The target was the HicB family antitoxin of a type II toxin-antitoxin system from Apilactobacillus kunkeei.

Target sequence: MTQINDKVLYPVVLENEGKDVFVKIPDIEGGFTQGKDVFDAIEMAKDAIGNLLEDIKPNEYPKPSDLDDIDVDDNQKIVYVDVDMGEFRRKHPRTVRRNVTIPEYLNVMAKNKKVNVSKVLSDALEEKLIK

Starting minibinder: GRSRAAIFFERYVRRARERGRGPNPETAEAISAFIERIPAFAVNPKTSKSLARMLNRRFFPDDDDAFSIDYGFMKELLRALYEEVQEEARQ

Co-folded model of the target and the binder:
């Protein structure tokens, strides 16, 4: 059976800004991030593409632009970045943010002991809802 | 004009620091600079998750970090930025 190809390729605009590298991904709404150098910026671009597309069906991914449609300034460079969305999803299972209320004394204790409350909540929910 | 989103972030940091948490000054400045660069096309509810994840991965990568950017705050920050963009577009 043919495996569906869930790899994407997008042009990414890089701009040096002091010690940081600003990233724009023109074809993806919200395609905006940064890194501490070019290598980190490319990794952050891959992460941003993954985060932004993870909830979109593969047949609905934005089309990559032609390079001719992307204007870059003298201080900008353009590079293609690929992401294996299958691999991304396996490494980053979906999580959601929920606002919850807990007794104040527990909140204070958790902060003082540097407890990872998200992990505690996830583990407790798994125990209650799955084996 | 003056960024409402940067003001929202400054208040968020101040509130965290009052509770003995929050980013160090260099990290707060870096995040403020990033917020000032958020373009209009990035301003929608879908981007709040991506931006918060990026900031937390970049600046608060440890699971034991006491401070992180939550999605609700990021959504409010993007709403403030959206209102600013709309006001600038009116003549």

All structures and binding outcomes here were computed predictions, not measurements.

## Trial 1: I38L, N44K, T47S, Y71Q

In the starting binder, loop residues I38 and N44 met target F32 and E29, the latter through a hydrogen bond. T47 in helix 3 lay against target G30, while Y71 had no consistent partner. The four substitutions were predicted to be deleterious. No reliable pose emerged, leaving the cause unresolved.

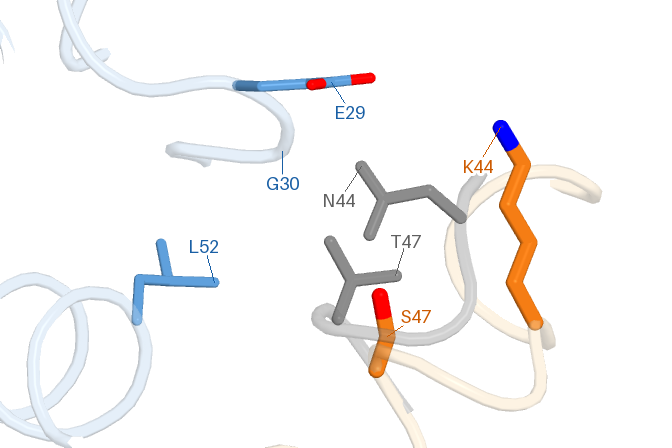
T47S and N44K near target E29, G30 and L52, with old side chains gray, new ones orange and target residues blue. Throughout, dashed lines are the polar contacts of just the one model drawn; the description keeps to bonds found in a majority of the models.

## Trial 2: F41E, T47E, D64P

Binder loop residue F41 rested on target K24, G30 and G31. T47 shared G30, and D64 made no steady contact. The modelled interface deteriorated, so the starting design remained the incumbent. The variant could not be placed confidently, but a carboxylate at position 47 may have been repelled by target E29.

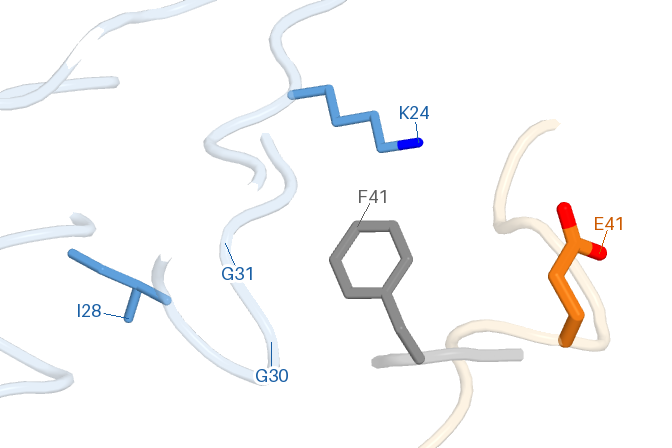
F41E laid onto the earlier pose, near target K24, I28, G30 and G31.

## Trial 3: E26D, S50V, R57L

On binder helix 3, S50 touched target L52 and R57 formed a salt bridge with target D47. E26 in helix 2 had no regular partner. The combination was predicted to be beneficial and became the incumbent.

V50 packed against target A48 and L52, and L57 against target M44, while D26 stayed free. Better coverage of this nonpolar helical surface probably outweighed the lost salt bridge, though no substitution was tested alone.

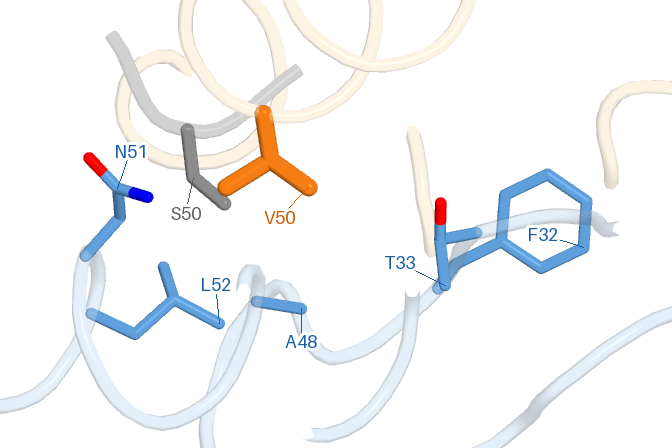
S50V among target F32, T33, A48, N51 and L52.

## Trial 4: F41Q, L51S

Binder F41 now leaned on target K24 and F32, and L51 reached the same F32 ring from helix 3. The pair of substitutions was expected to hurt badly. No dependable pose remained, plausibly because two polar replacements removed hydrophobic cover from that ring.

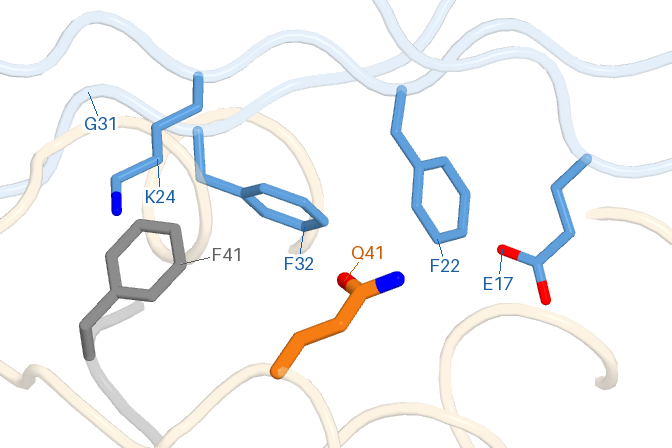
F41Q superposed on the earlier pose, near target F22, K24 and F32.

## Trial 5: R37I, V50I, R58K

R37 in binder helix 2 paired with target E17 and lay against F22. V50 sat on target A48 and L52, and R58 in helix 3 engaged target D20, Q34 and K36. By the score, this variant was far inferior. Its placement was uncertain, but isoleucine cannot form a salt bridge and lysine offers fewer hydrogen bonds than arginine, so either arginine could have been missed.

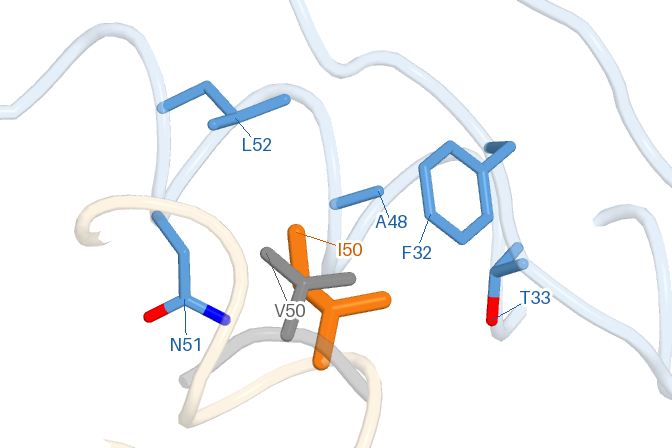
V50I beside target A48, N51 and L52.

## Trial 6: N44I, R53E, L57K

Binder N44 hydrogen-bonded to target E29, R53 formed a salt bridge with target D47, and L57 covered target M44. The modelled interface deteriorated sharply, with no convincing pose. The likely liabilities were an acid facing D47 and a charge over the nonpolar methionine.

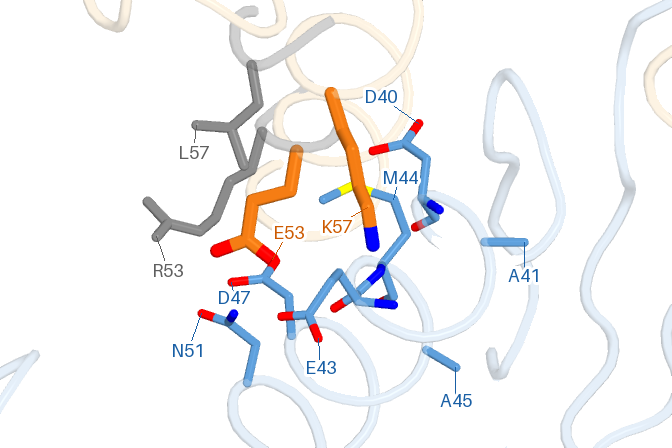
R53E and L57K laid onto the earlier pose, near target M44, D47 and N51.

## Trial 7: I38L, F41M, R53E

In the binder loop, I38 and F41 both contacted target F32, while R53 in helix 3 paired with target D47. These substitutions were predicted to be strongly deleterious, and the binder found no clear position. Charge reversal opposite D47 was again a suspect, although the altered branching at position 38 could also have mattered.

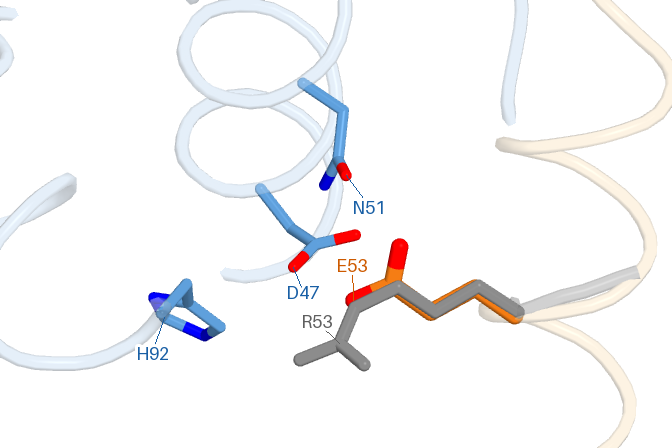
R53E superposed on the earlier pose, with target D47, N51 and H92.

## Trial 8: A33R, F41E, M54S

Binder A33 had no steady contact, F41 touched target K24 and F32, and M54 in helix 3 lay against target Q34 and M44. The modelled interface improved, and all three substitutions were carried forward.

S54 hydrogen-bonded to target T33 and made a backbone hydrogen bond with Q34. R33 only grazed target E17 and D20, as E41 did target E29. A small polar residue may have suited the target strand better than methionine, and the ring at position 41 was evidently dispensable in this combination.

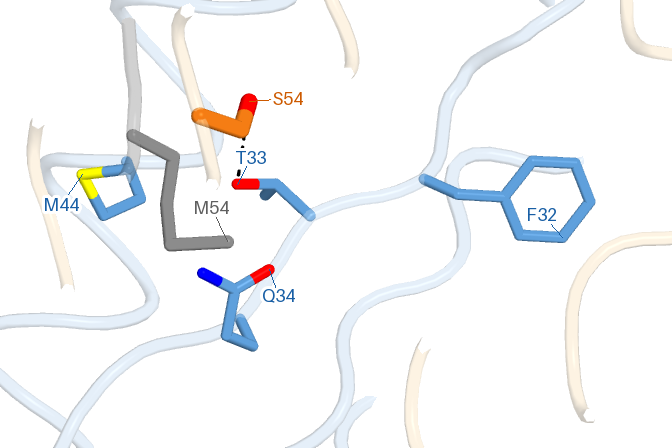
M54S beside target F32, T33, Q34 and M44.

## Trial 9: V50F, L51T, L55V

Along binder helix 3, V50 nestled among target A48, N51 and L52, L51 met target F32, and L55 brushed target Q34. The new set was expected to hurt severely. There was no trustworthy pose, but phenylalanine may have been too bulky for the valine's site, and threonine too short and polar for F32.

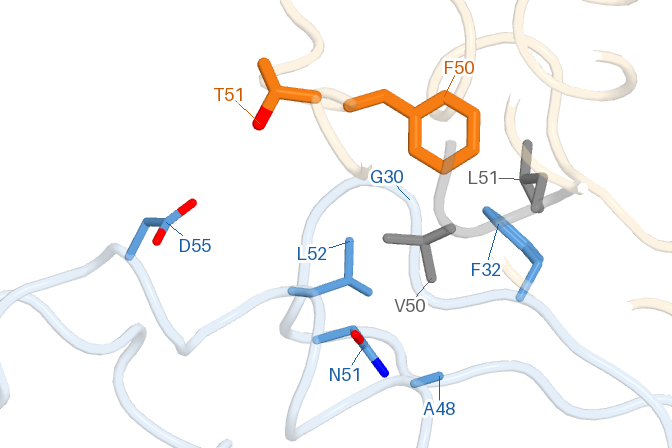
V50F and L51T laid onto the earlier pose, near target F32, A48, N51 and L52.

## Trial 10: R37I, L55T

Binder R37 now bridged target E15 and E17 while resting on F22, whereas L55 scarcely reached target Q34. The result was far inferior by the score and had no settled pose. Losing the arginine's charge seemed the simplest explanation, although a β-branched threonine might also have weakened helix 3.

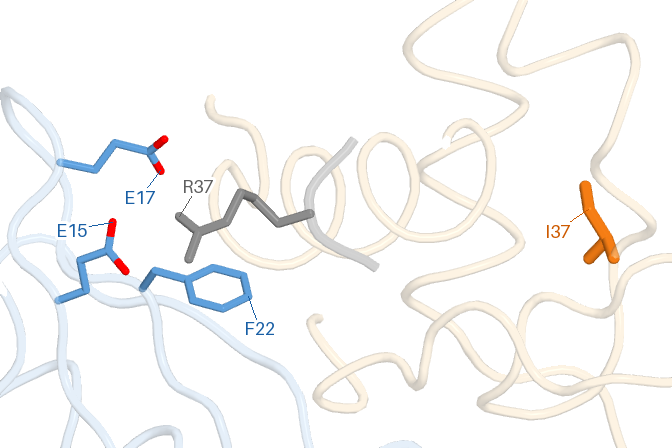
R37I superposed on the earlier pose, with target E15, E17 and F22.

## Trial 11: L51F, R53Y, R58T

Binder L51 contacted target F32, and R53 paired with target D47. R58 formed a salt bridge with target D20 and lay along Q34, G35 and K36. Together the substitutions were predicted to be deleterious.

Y53 still held target D47 through a hydrogen bond, but F51 had no steady contact and T58 only skimmed target Q34. Binder N44 also lost its bond to target E29. The losses at positions 51 and 58 probably mattered most.

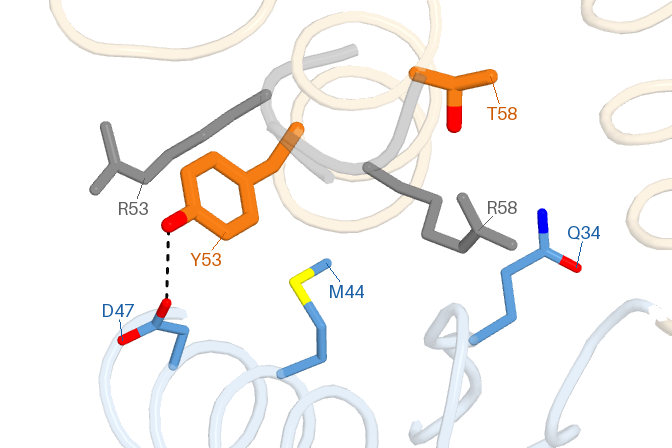
R58T and R53Y near target Q34, M44 and D47, with the old binder laid onto the new pose.

## Trial 12: I38M, K46R, R53Y

Binder I38 sat against target F22 and F32, K46 hydrogen-bonded to the backbone of target L52, and R53 paired with target D47. The modelled interface deteriorated greatly.

The binder shifted, leaving M38 and R46 without steady partners and Y53 just reaching target N51. Binder L51, L57 and R58 lost their respective contacts with target F32, M44 and D20. The new side chains may not have fitted the original arrangement, but none could be singled out.

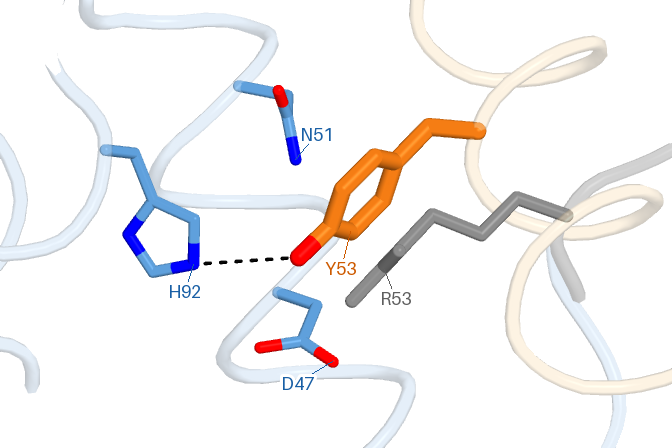
R53Y with target D47, N51 and H92.

## Trial 13: R37F, L55N

Binder R37 engaged target E15, E17 and F22, and L55 lay marginally against target Q34. This pair was predicted to be highly deleterious, and no reliable complex formed. A ring might suit F22 but could not compensate two acids, and a polar residue at position 55 may have added to the cost.

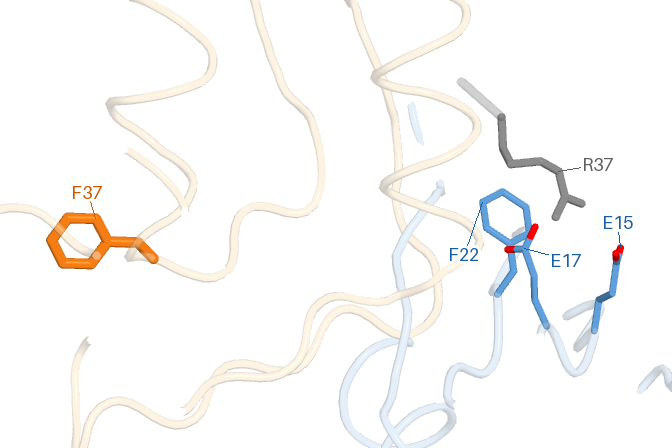
R37F laid onto the earlier pose, with target E15, E17 and F22.

## Trial 14: R33Q, F34L, A42V, L51K

Binder F34, A42 and L51 converged on target F32, with F34 also spanning target F22, T33 and Q34. R33 lightly touched target E17 and D20. The variant scored as far inferior and could not be positioned with confidence. Shrinking F34 and introducing a charge at position 51 plausibly disrupted this hydrophobic cluster.

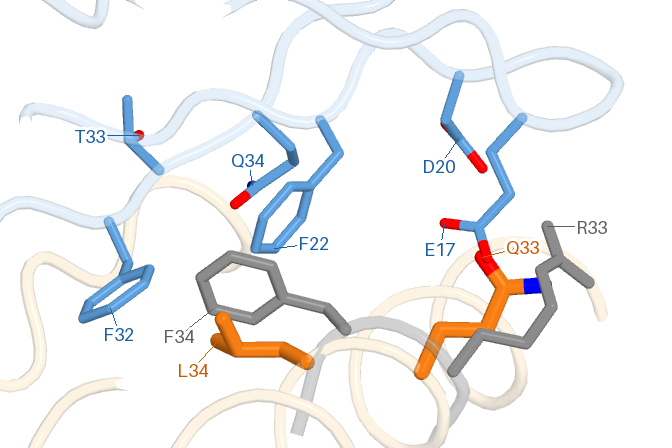
F34L and R33Q superposed on the earlier pose, near target E17, D20, F22 and F32.

## Trial 15: A42M, V50D

Binder A42 pressed against target F32, and V50 against target A48, N51 and L52. Replacing both was expected to hurt greatly. Without a credible pose, I could only infer crowding by methionine or a penalty for burying aspartate on a largely nonpolar patch.

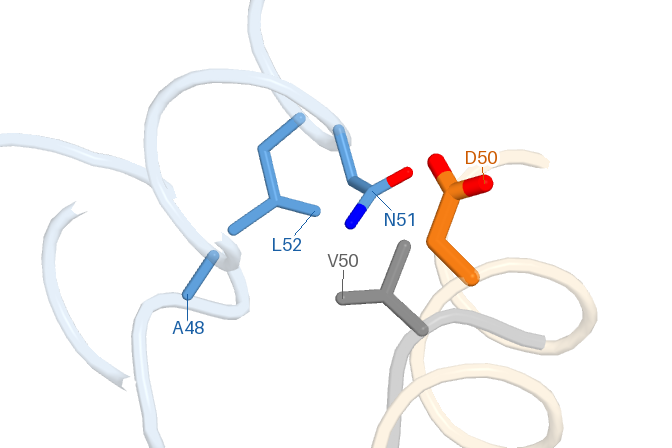
V50D beside target A48, N51 and L52.

## Trial 16: E41D, L55Q, R58N

Binder E41 and L55 made glancing contacts with target E29 and Q34, while R58 held target D20 and the stretch from Q34 to K36. The modelled interface deteriorated severely, leaving no well-defined pose. Asparagine lacks arginine's reach and charge, which made position 58 a likely contributor.

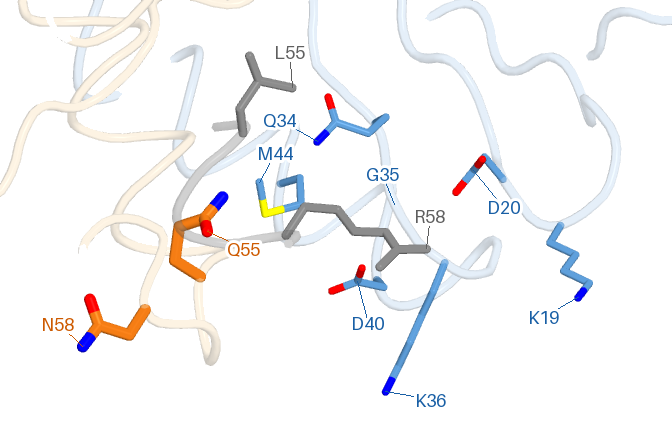
R58N and L55Q laid onto the earlier pose, near target D20, Q34, G35 and K36.

## Trial 17: A30S, R53H

A30 in binder helix 2 just reached target D20, and R53 formed its salt bridge with target D47. This variant was superior by the score and replaced the incumbent.

S30 hydrogen-bonded to target D20, and H53 to target D47. Binder D26 gained a salt bridge with target K19, and R58 a bond to the backbone of target G35, although V50 lost contact with target A48. The added hydroxyl may have helped secure the target loop around D20, with histidine an adequate partner for D47.

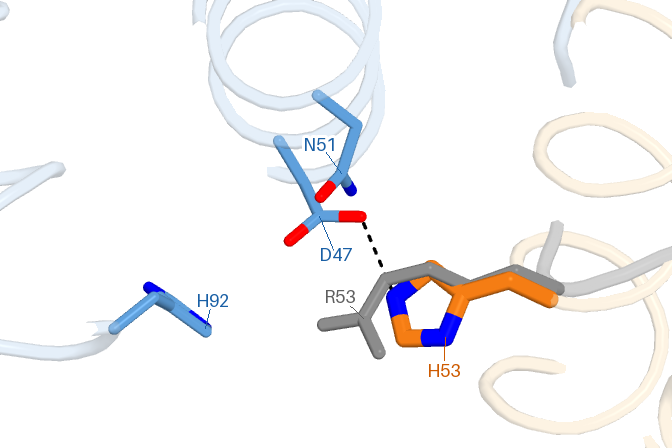
R53H with target D47, N51 and H92.

## Trial 18: F9M, P23V, T47Q, F73M

Of these four binder positions, only T47 steadily touched the target, at G30. The substitutions were predicted to be beneficial, and all were kept.

Q47 packed against target E29 and G30 and hydrogen-bonded to the E29 backbone, while binder L55 settled onto target Q34. Glutamine's longer, neutral side chain probably suited that acidic loop. The other three made no steady contact, though they could have acted through the binder's fold.

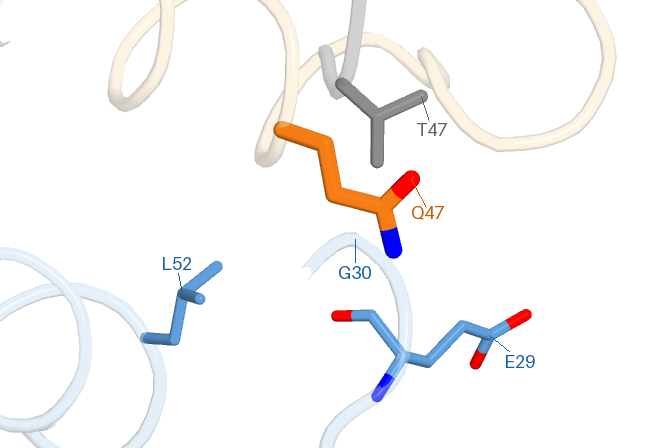
T47Q near target E29, G30 and L52.

## Trial 19: I38V, L51I, F59Y

Binder I38 contacted target F22 and F32, L51 shared F32, and F59 in helix 3 grazed target D20 and Q34. These substitutions were predicted to be strongly deleterious.

Y59 hydrogen-bonded to target D20 and Q34, but V38 lost target F22 and I51 hardly reached target F32. Binder R58 gave up bonds to target K19 and Q34 while gaining a salt bridge with D40. The new polar contacts apparently could not offset poorer packing on the aromatic rings.

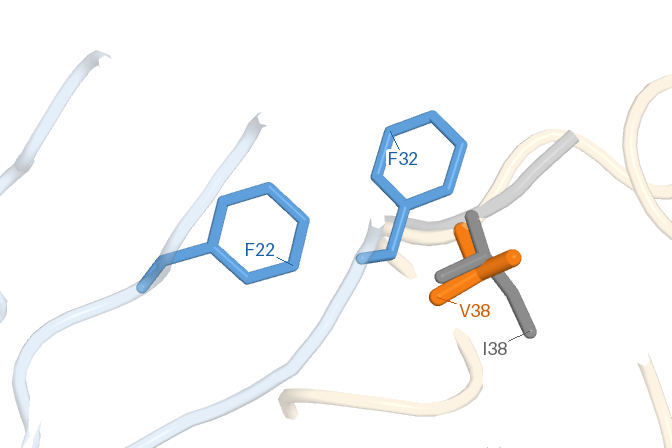
I38V against target F22 and F32.

## The final design

The best design came from trial 18 and also carried the substitutions of trials 3, 8 and 17. It was far superior to the start by the score, with a confidently predicted interface.

Final sequence: GRSRAAIFMERYVRRARERGRGVNPDTAESISRFIERIPAEAVNPKQSKVLAHSLNLRFFPDDDDAFSIDYGMMKELLRALYEEVQEEARQ

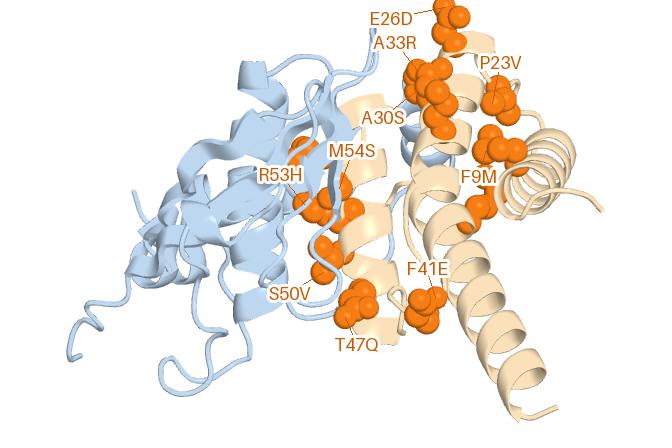
The final complex, with the target pale blue, the binder pale orange and side chains that differ from the start as orange spheres.

The predictions favored a closely fitted hydrophobic cluster around target F32, made of binder F34, I38, P39, A42 and L51, with F34 and I38 also covering target F22. Beside it, they favored modest aliphatic residues, V50 on target L52 and L57 on target M44.

Around this core, the preferred design kept two arginines, R37 for target E15 and E17, and R58 for target D20 and Q34 to K36. Binder D26 and R33 added salt bridges to target K19 and D20. Hydrogen bonds came from binder S30, Q47, H53 and S54, reaching target D20, the E29 backbone, D47 and T33, respectively.

Because substitutions came in groups, individual preferences remained inferences. The predictions nevertheless argued against replacing R37 or R58, putting acids at binder positions 47, 50 or 53, enlarging A42 or V50, or altering I38, L51 or L55, even conservatively.